The target is a glutaredoxin domain-containing protein from Bacillaceae.

Target sequence: MKITVYINPACNPCKALKHWLWKNNVEFIEKDVINDESAAQELRNLNVNFTPYTVIETADVKHEVSGTDIKKISEILSLDETVKGL

Starting antibody Fv, with heavy and light chains each numbered sequentially: VH: QVQLQQSGPRLVRPSQTLSLTCAISGDSLNKDALAVSWIRQSPSRGLEWLGRTYLKDRWRDDYAVSVKSRITVNPDTSRNQFTLQLNSVTPEDTALYYCARTFMASTTKPTPLSYWGQGTLVTVSS VL: QSALTQPASVSGSPGQSITISCTGTSSDIGGYDDVSWYQQHPDKAPKVLLYEGTPSNSGVSSRFSGSKSGNTASLTISGLQAEDQADYHCSSYADGKTLVFGGGTKLTVL

A model of the two together, with the target as the first chain:
Amino acid sequence: MKITVYINPACNPCKALKHWLWKNNVEFIEKDVINDESAAQELRNLNVNFTPYTVIETADVKHEVSGTDIKKISEILSLDETVKGL
Amino acid sequence: QVQLQQSGPRLVRPSQTLSLTCAISGDSLNKDALAVSWIRQSPSRGLEWLGRTYLKDRWRDDYAVSVKSRITVNPDTSRNQFTLQLNSVTPEDTALYYCARTFMASTTKPTPLSYWGQGTLVTVSS
Amino acid sequence: QSALTQPASVSGSPGQSITISCTGTSSDIGGYDDVSWYQQHPDKAPKVLLYEGTPSNSGVSSRFSGSKSGNTASLTISGLQAEDQADYHCSSYADGKTLVFGGGTKLTVL
């Protein structure tokens, strides 16, 4: 499983999402779209023009979550199990 | 349950190369993108960050100015291992050496070191 | 450039609150969001306490908190306990990529 969060460093919702992930023991990759042009290009290739944006990739499924929708992220990540061959 | 296990010699002669290995085990998300750092500790200098290696679009290395001319960190991601090499050591390089790994990765800045190896006390002496 | 200054030692009694300061010599220590705190017991590796003012995800007590005033970050330990006796290190990034540690503070619980 790979979890990528696209962020803007001046963005308060981005800070809130990162801190929530940190507090809940969710490892993630932070990609700064302001200071990393390749991250900005990745986000444009997804047709997304705002942050935060979360991409969760399992073996078979790619989930994309807009903004600080921690309820949706929690559902995707399930507390007691990984997503099994869904 | 990420664990960092260090190995390497504990005694090195002056002018030789110090070589330490850090093996990372346990379940971890995003392991390919996480940064590994080397830190040393001595009574005179306290904690001293030496450098890190990490994968962004390509392998990137950042080294402390004090050791930049003498240091290399070599990744072996197929075995989840990282090797520190410090050339031309002197008694000033005597310290307790740690490898450490981040909980999260960033493509633009270092992040806090959440997982630490057990430490290896290296003595540089004739 | 950035040098992080900590008091060499602090002490307190059980149940008290204590504060450990971490002062930068430049604006690079701008916010406590950029300062991390580590606890180190004798013969143990450092353990991260705070990241960007947020407690570690590895069982760090809510008794630990971080704050900032100007170019000084502070670690506050409330309800001091004997197990808090340790060395405490602050860290920040110089030039946006170089990790720098403070000199460390020895906390004694009397």
């Amino acid at each position: 499983m790979k979890i990528t969060v696209y962020i803007n460093p001046a963005c308060n919702p981005c800070k809130a999402l990162k801190h929530w992930l940190w507090k809940n023991n969710v490892e993630f990759i932070e990609k700064d779209v302001i200071n990393d042009e390749s991250a900005a290009q990745e986000l444009r290739n997804l047709n997304v023009n705002f942050t935060p944006y979360t991409v969760i990739e399992t073996a078979d499924v790619k989930h994309e979550v807009s903004g600080t929708d921690i309820k949706k992220i929690s559902e995707i990540l399930s507390l007691d199990e990984t997503v099994k061959g869904l | 349950q990420v664990q960092l296990q260090q190995s390497g010699p504990r005694l090195v002669r002056p002018s030789q190369t110090l070589s330490l290995t850090c093996a990372i085990s346990g379940d971890s998300l995003n392991k390919d993108a996480l940064a590994v750092s080397w830190i040393r500790q001595s009574p005179s200098r306290g904690l001293e960050w030496l450098g890190r290696t990490y994968l962004k679009d390509r392998w990137r290395d950042d080294y402390a100015v004090s050791v930049k001319s003498r240091i290399t960190v070599n990744p072996d991601t197929s075995r989840n291992q990282f090797t520190l090499q410090l050339n031309s050591v002197t008694p000033e390089d005597t310290a307790l050496y740690y490898c450490a790994r981040t909980f999260m990765a960033s493509t633009t800045k270092p992040t806090p070191l959440s997982y630490w190896g057990q430490g290896t006390l290296v003595t540089v002496s004739s | 450039q950035s040098a992080l200054t900590q008091p060499a030692s602090v002490s307190g009694s059980p149940g008290q609150s204590i504060t450990i300061s971490c002062t930068g010599t430049s604006s690079d220590i701008g916010g406590y969001d950029d300062v991390s705190w580590y606890q180190q017991h004798p013969d143990k590796a450092p353990k991260v306490l705070l990241y960007e003012g947020t407690p570690s995800n590895s069982g760090v007590s809510s008794r630990f908190s971080g704050s900032k005033s100007g170019n000084t970050a502070s670690l506050t330990i409330s309800g001091l306990q004997a197990e808090d006796q340790a060395d405490y290190h602050c860290s920040s990034y110089a030039d946006g990529k170089t990790l720098v540690f403070g000199g460390g503070t020895k906390l004694t619980v009397l």

All structures and binding effects described here are computed rather than measured, so however plausible, they remain predictions.

## Round 1

Heavy Y115N + light P55Y weakens predicted binding. In the starting template, heavy Y115 only grazes target E27, while the backbone of light P55 hydrogen-bonds to target W22. The variant cannot be placed reliably on the target, and the effects of the two replacements cannot be separated.

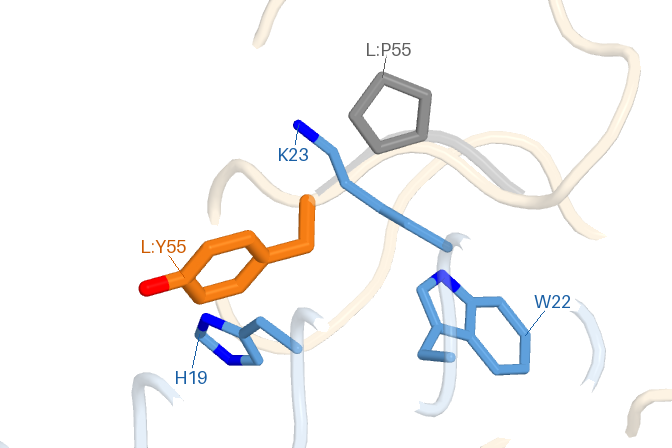
Light P55Y overlaid on the template's pose, with the old side chain gray, the new one orange, and target H19, W22 and K23 blue. The close-ups each come from a single predicted structure, whose polar contacts are dashed; the text follows the consensus of the predictions, so the two can differ.

## Round 2

With heavy T108R, predicted binding is weaker. The CDR-H3 threonine rests against target D32, N35 and D36. Arginine might seem suited to this acidic patch, but the variant has no dependable pose, suggesting that a compact fit matters more here than complementary charge.

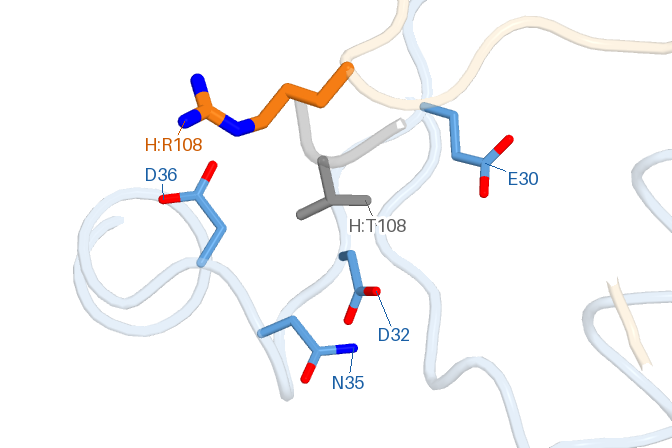
Heavy T108R with target E30, D32, N35 and D36.

## Round 3

Heavy T102P makes predicted binding much stronger, and the variant becomes the template. Neither residue contacts the target steadily. However, heavy F103 now packs against target F28, light Y51 meets target H19, and heavy K109 is no longer near the like-charged target K18. Proline restricts backbone rotation and may hold CDR-H3 in a shape that positions its neighbors better.

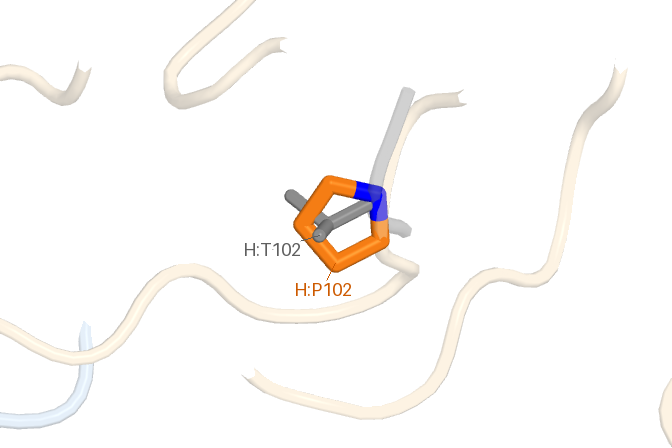
Heavy T102P, with no target residue near enough to show.

## Round 4

For heavy R101N + heavy T107E, predicted binding is much weaker. In the template, heavy R101 forms a salt bridge with target E27, while heavy T107 pairs backbones with target E30, touches K31 and hydrogen-bonds to D36. No reliable pose emerges. Either removing the positive charge or placing glutamate among acidic residues could be responsible.

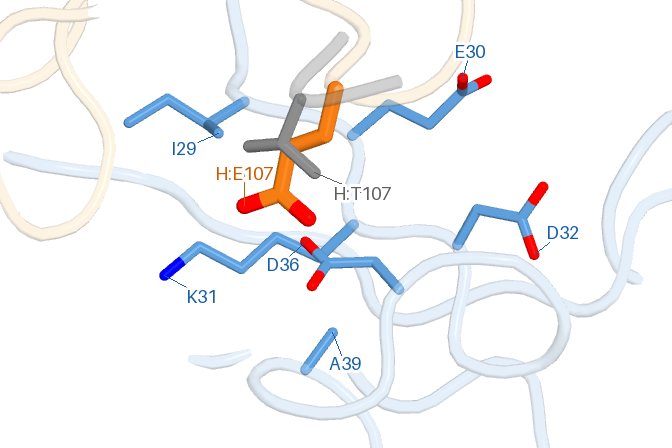
Heavy T107E overlaid on the template's pose, near target E30, K31, D32 and D36.

## Round 5

Heavy L29F + heavy M104G gives stronger predicted binding, and both replacements join the template. In CDR-H1, the leucine makes only glancing contacts, whereas phenylalanine lies against target E27, F28 and I29. In CDR-H3, glycine trades methionine's packing against target F28 for a backbone hydrogen bond to E27. Together these gains apparently outweigh the loss of hydrogen bonds from heavy S106 to target E30 and from light N57 to target N25, and the return of heavy K109 toward target K18.

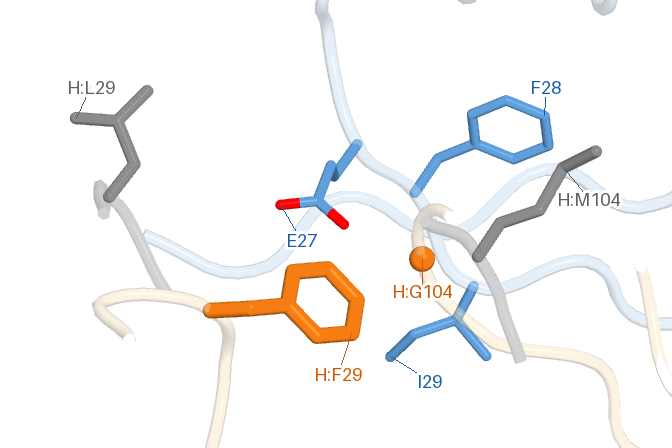
Heavy L29F + heavy M104G near target E27, F28 and I29, with the old binder overlaid on the new pose.

## Round 6

Heavy F29I leaves predicted binding weaker. Isoleucine keeps none of phenylalanine's packing, and heavy A33 also loses target I29, although heavy Y115 gains a hydrogen bond to target E27. Hydrophobicity alone seems insufficient, and the ring's reach and flat face probably matter.

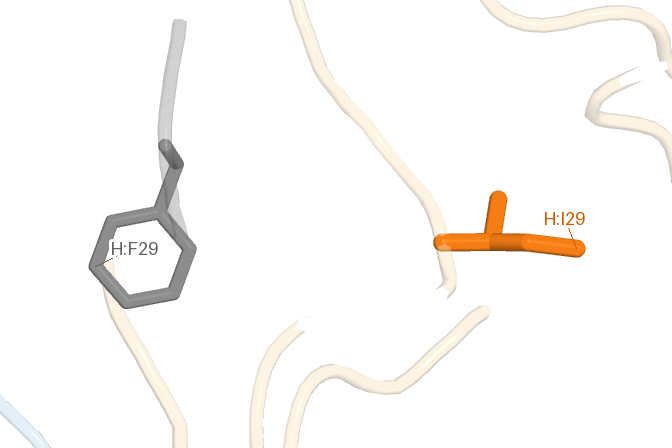
Heavy F29I, with the old binder overlaid on the new pose and no target residue in range.

## Round 7

After light E52I, predicted binding is about the same, so the template stands. The CDR-L2 glutamate forms a salt bridge with target K18 and a backbone hydrogen bond to H19, whereas isoleucine merely brushes H19. These polar contacts may do little more than repay the cost of shedding water.

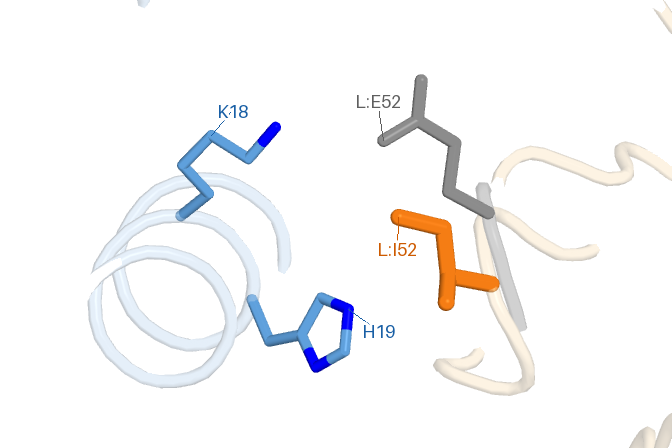
Light E52I beside target K18 and H19.

## Round 8

Heavy S106K weakens predicted binding greatly. Serine sits against target E30, but lysine finds no steady contact despite its opposite charge, and the antibody adopts a different pose. A long, charged side chain may be hard to accommodate where CDR-H3 runs along the target strand.

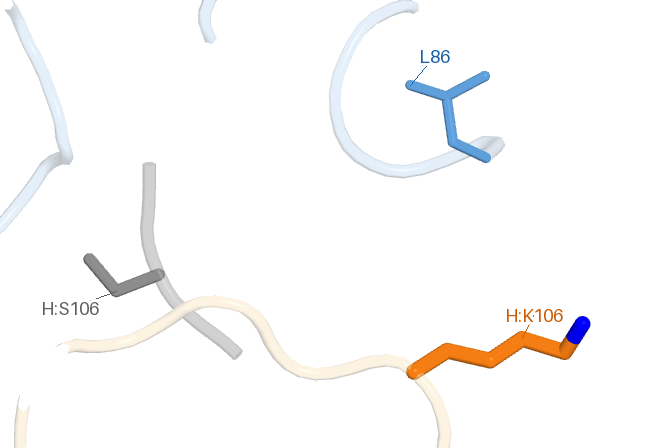
Heavy S106K near target L86, with the old binder overlaid on the new pose.

## Round 9

With heavy F29I + light T54I, predicted binding is weaker. Light I54 keeps threonine's packing against target H19, W22 and K23 and its backbone bond to W22, but loses the hydrogen bond to H19. Heavy I29 again loses the aromatic packing, which, judging from round 6, could explain the result by itself.

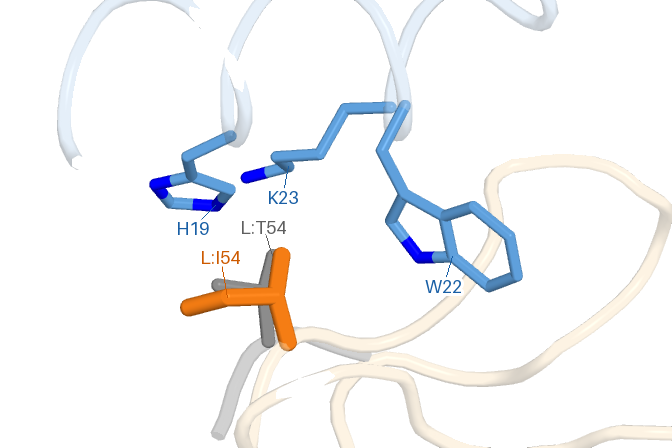
Light T54I against target H19, W22 and K23.

## Round 10

Heavy R101L yields much weaker predicted binding. Leucine cannot replace the salt bridge to target E27, and the complex has no convincing pose. This single replacement supports the inference that the arginine is an anchor, unlike the charge at light E52.

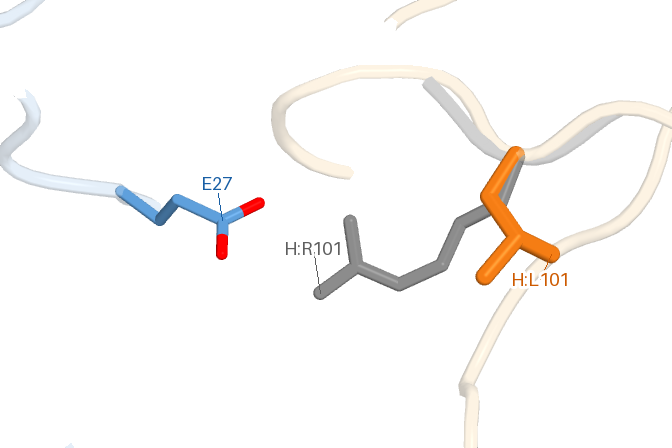
Heavy R101L overlaid on the template's pose, with target E27.

## Round 11

For heavy F103W + light N57I, predicted binding is far weaker. Tryptophan retains phenylalanine's contacts with target W22 and N25 through F28, adding a hydrogen bond to the V26 backbone. However, heavy F29 loses target E27 and F28, heavy L34 replaces heavy A33 against target I29, and light I57 loses asparagine's hold on target K23. The larger ring may displace CDR-H1, though neither replacement is tested alone.

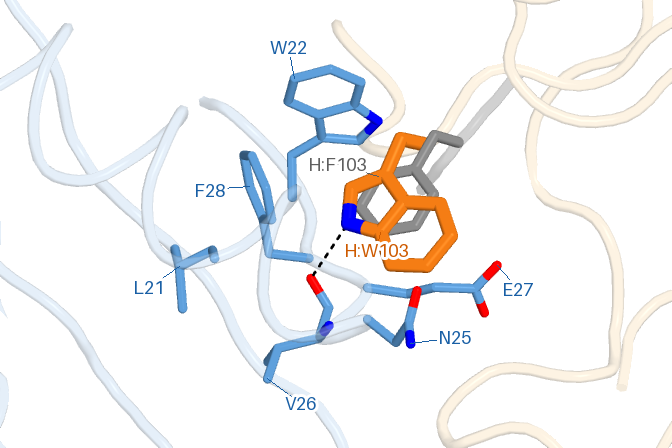
Heavy F103W among target W22, N25, V26, E27 and F28.

## Round 12

Light P55R makes predicted binding much weaker. The template's proline bonds through its backbone to target W22, while the variant cannot be positioned with confidence. Arginine has the same backbone carbonyl, so proline's contribution may lie in shaping CDR-L2. Added positive charge could also suit this lysine-bearing target helix poorly.

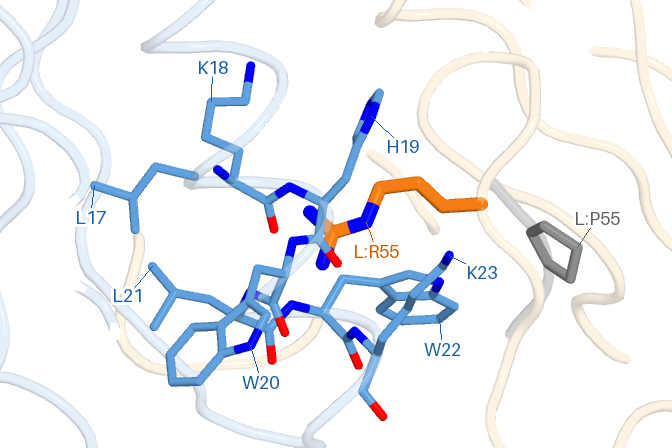
Light P55R overlaid on the template's pose, near target K18, H19, W22 and K23.

## Round 13

Heavy F103R results in weaker predicted binding. Arginine still touches target W22 and hydrogen-bonds to its backbone, but gives up N25 through F28. Heavy F29 and A33 also lose packing along the target strand. Phenylalanine appears better shaped to span the gap between helix and strand.

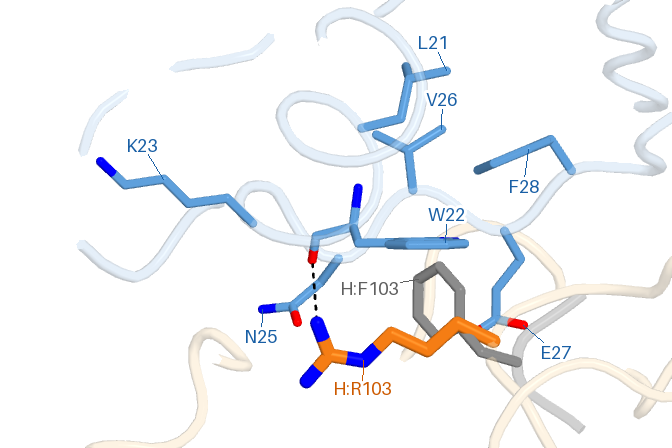
Heavy F103R with target W22, N25, V26, E27 and F28.

## Round 14

With heavy S106Y + light P55W, predicted binding weakens. Tyrosine preserves serine's contact with target E30, while tryptophan exchanges proline's backbone bond to target W22 for packing against H19. Heavy K109 also leaves target K18. Losing proline is a plausible cause, given round 12, but tyrosine may contribute.

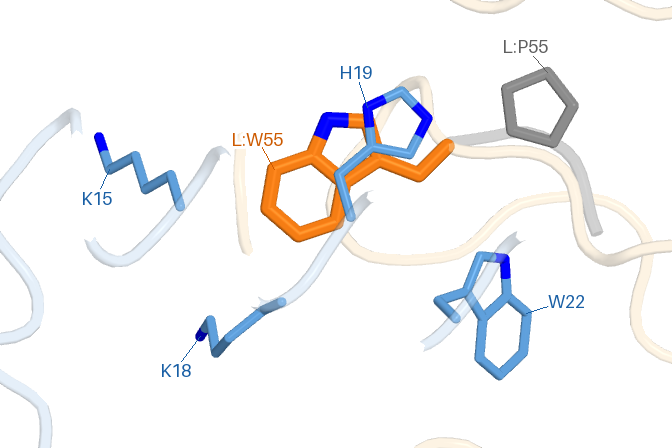
Light P55W near target K15, K18, H19 and W22, with the old binder overlaid on the new pose.

## Round 15

Light Y51F + light N57Y leaves predicted binding essentially unchanged and is not carried forward. Light F51, in the framework, packs against target W22 as tyrosine does. Light Y57 still touches target K23 but lacks asparagine's bond to its backbone. Both that bond and the light Y51 hydroxyl seem dispensable.

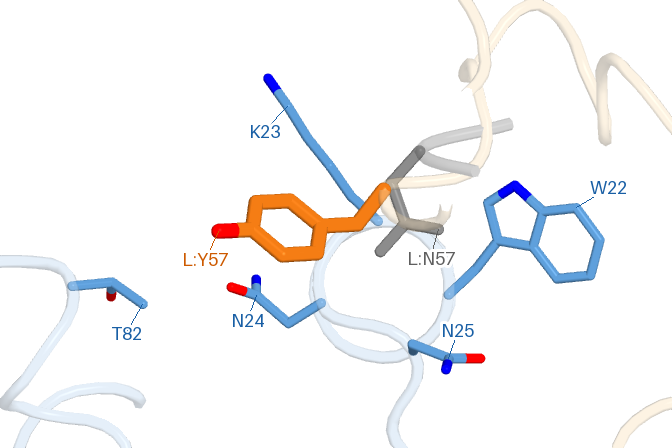
Light N57Y near target W22, K23, N24 and N25.

## Round 16

Heavy A105N + light D33W gives far weaker predicted binding. Alanine pairs its backbone with target F28 and E30, whereas asparagine only skims E27 and I29. Heavy F29, A33 and F103 also lose some packing. Light position 33 has no steady contact in either form, so disrupted strand pairing is the likelier, though unproven, cause.

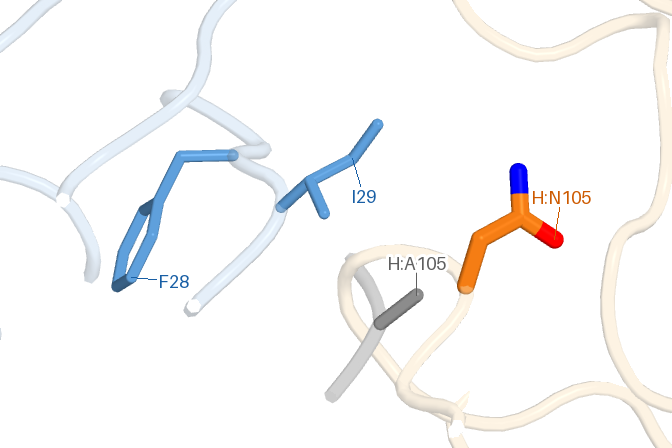
Heavy A105N beside target F28 and I29.

## Round 17

After heavy S106K + light N57D, predicted binding is much weaker. The two positions lose target E30 and K23, respectively, the pose shifts, and CDR-H1 loses much of its strand packing. The lysine alone is similarly damaging in round 8, leaving the aspartate's effect uncertain.

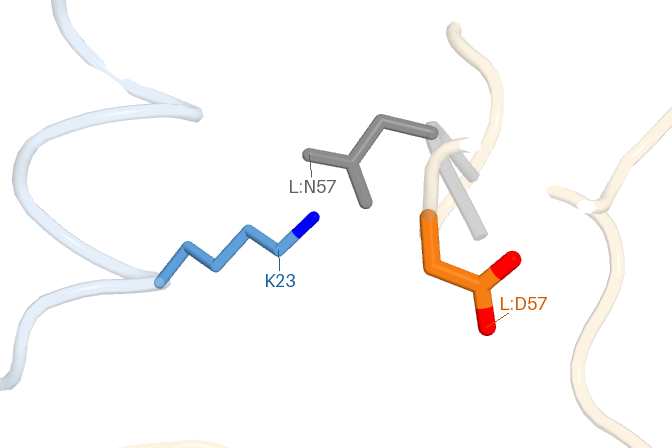
Light N57D near target K23, with the old binder overlaid on the new pose.

## Round 18

Light S56R + light D95S has little effect on predicted binding, and the template is retained. Light S56 packs against target W22, whereas arginine only grazes W22 and K23, suggesting that this packing is minor. Light position 95, in CDR-L3, makes no lasting contact before or after.

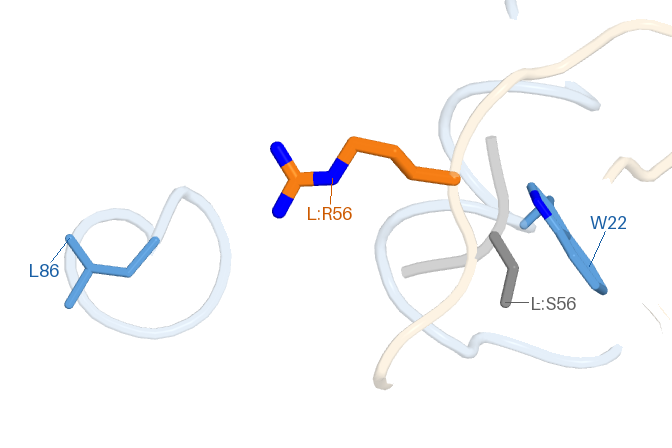
Light S56R with target W22 and L86.

## Resulting design

The best design carries heavy L29F + heavy T102P + heavy M104G. Its predicted binding is much stronger than that of the starting antibody, and its interface is modelled with moderate confidence.

Final sequence: VH: QVQLQQSGPRLVRPSQTLSLTCAISGDSFNKDALAVSWIRQSPSRGLEWLGRTYLKDRWRDDYAVSVKSRITVNPDTSRNQFTLQLNSVTPEDTALYYCARPFGASTTKPTPLSYWGQGTLVTVSS VL: QSALTQPASVSGSPGQSITISCTGTSSDIGGYDDVSWYQQHPDKAPKVLLYEGTPSNSGVSSRFSGSKSGNTASLTISGLQAEDQADYHCSSYADGKTLVFGGGTKLTVL

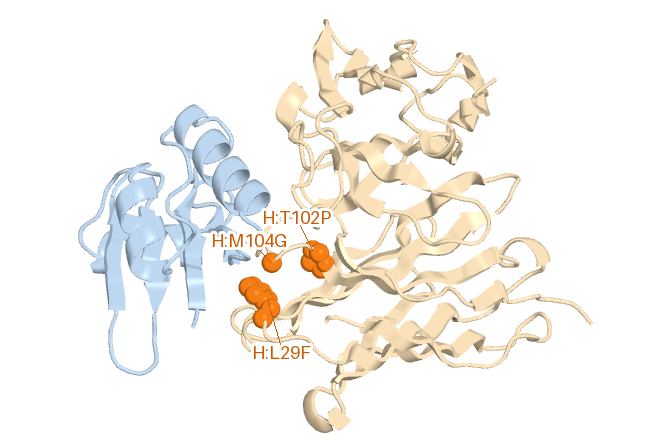
The final complex, with the target pale blue, the binder pale orange and the changed side chains as orange spheres.

The predictions favor a CDR-H3 that runs along the target strand, with heavy A105 and T107 pairing backbones with target F28 and E30. Proline at heavy 102 probably sets this shape, and compact residues suit heavy 104 through 108, although the glycine's own contribution is untested. The favored side-chain anchors are arginine at heavy 101 for target E27, phenylalanine at heavy 103 between target W22 and F28, and phenylalanine at heavy 29 over target E27 through I29.

Against the target helix, the predictions favor proline at light 55 and accept either tyrosine or phenylalanine at light 51 beside target W22. Light 52, 56 and 57 tolerate some variation. The changes to avoid, by the same predictions, are removing the anchors, putting bulky residues at light 55, and introducing long positive side chains at heavy 106 or 108 merely because the nearby target surface is acidic.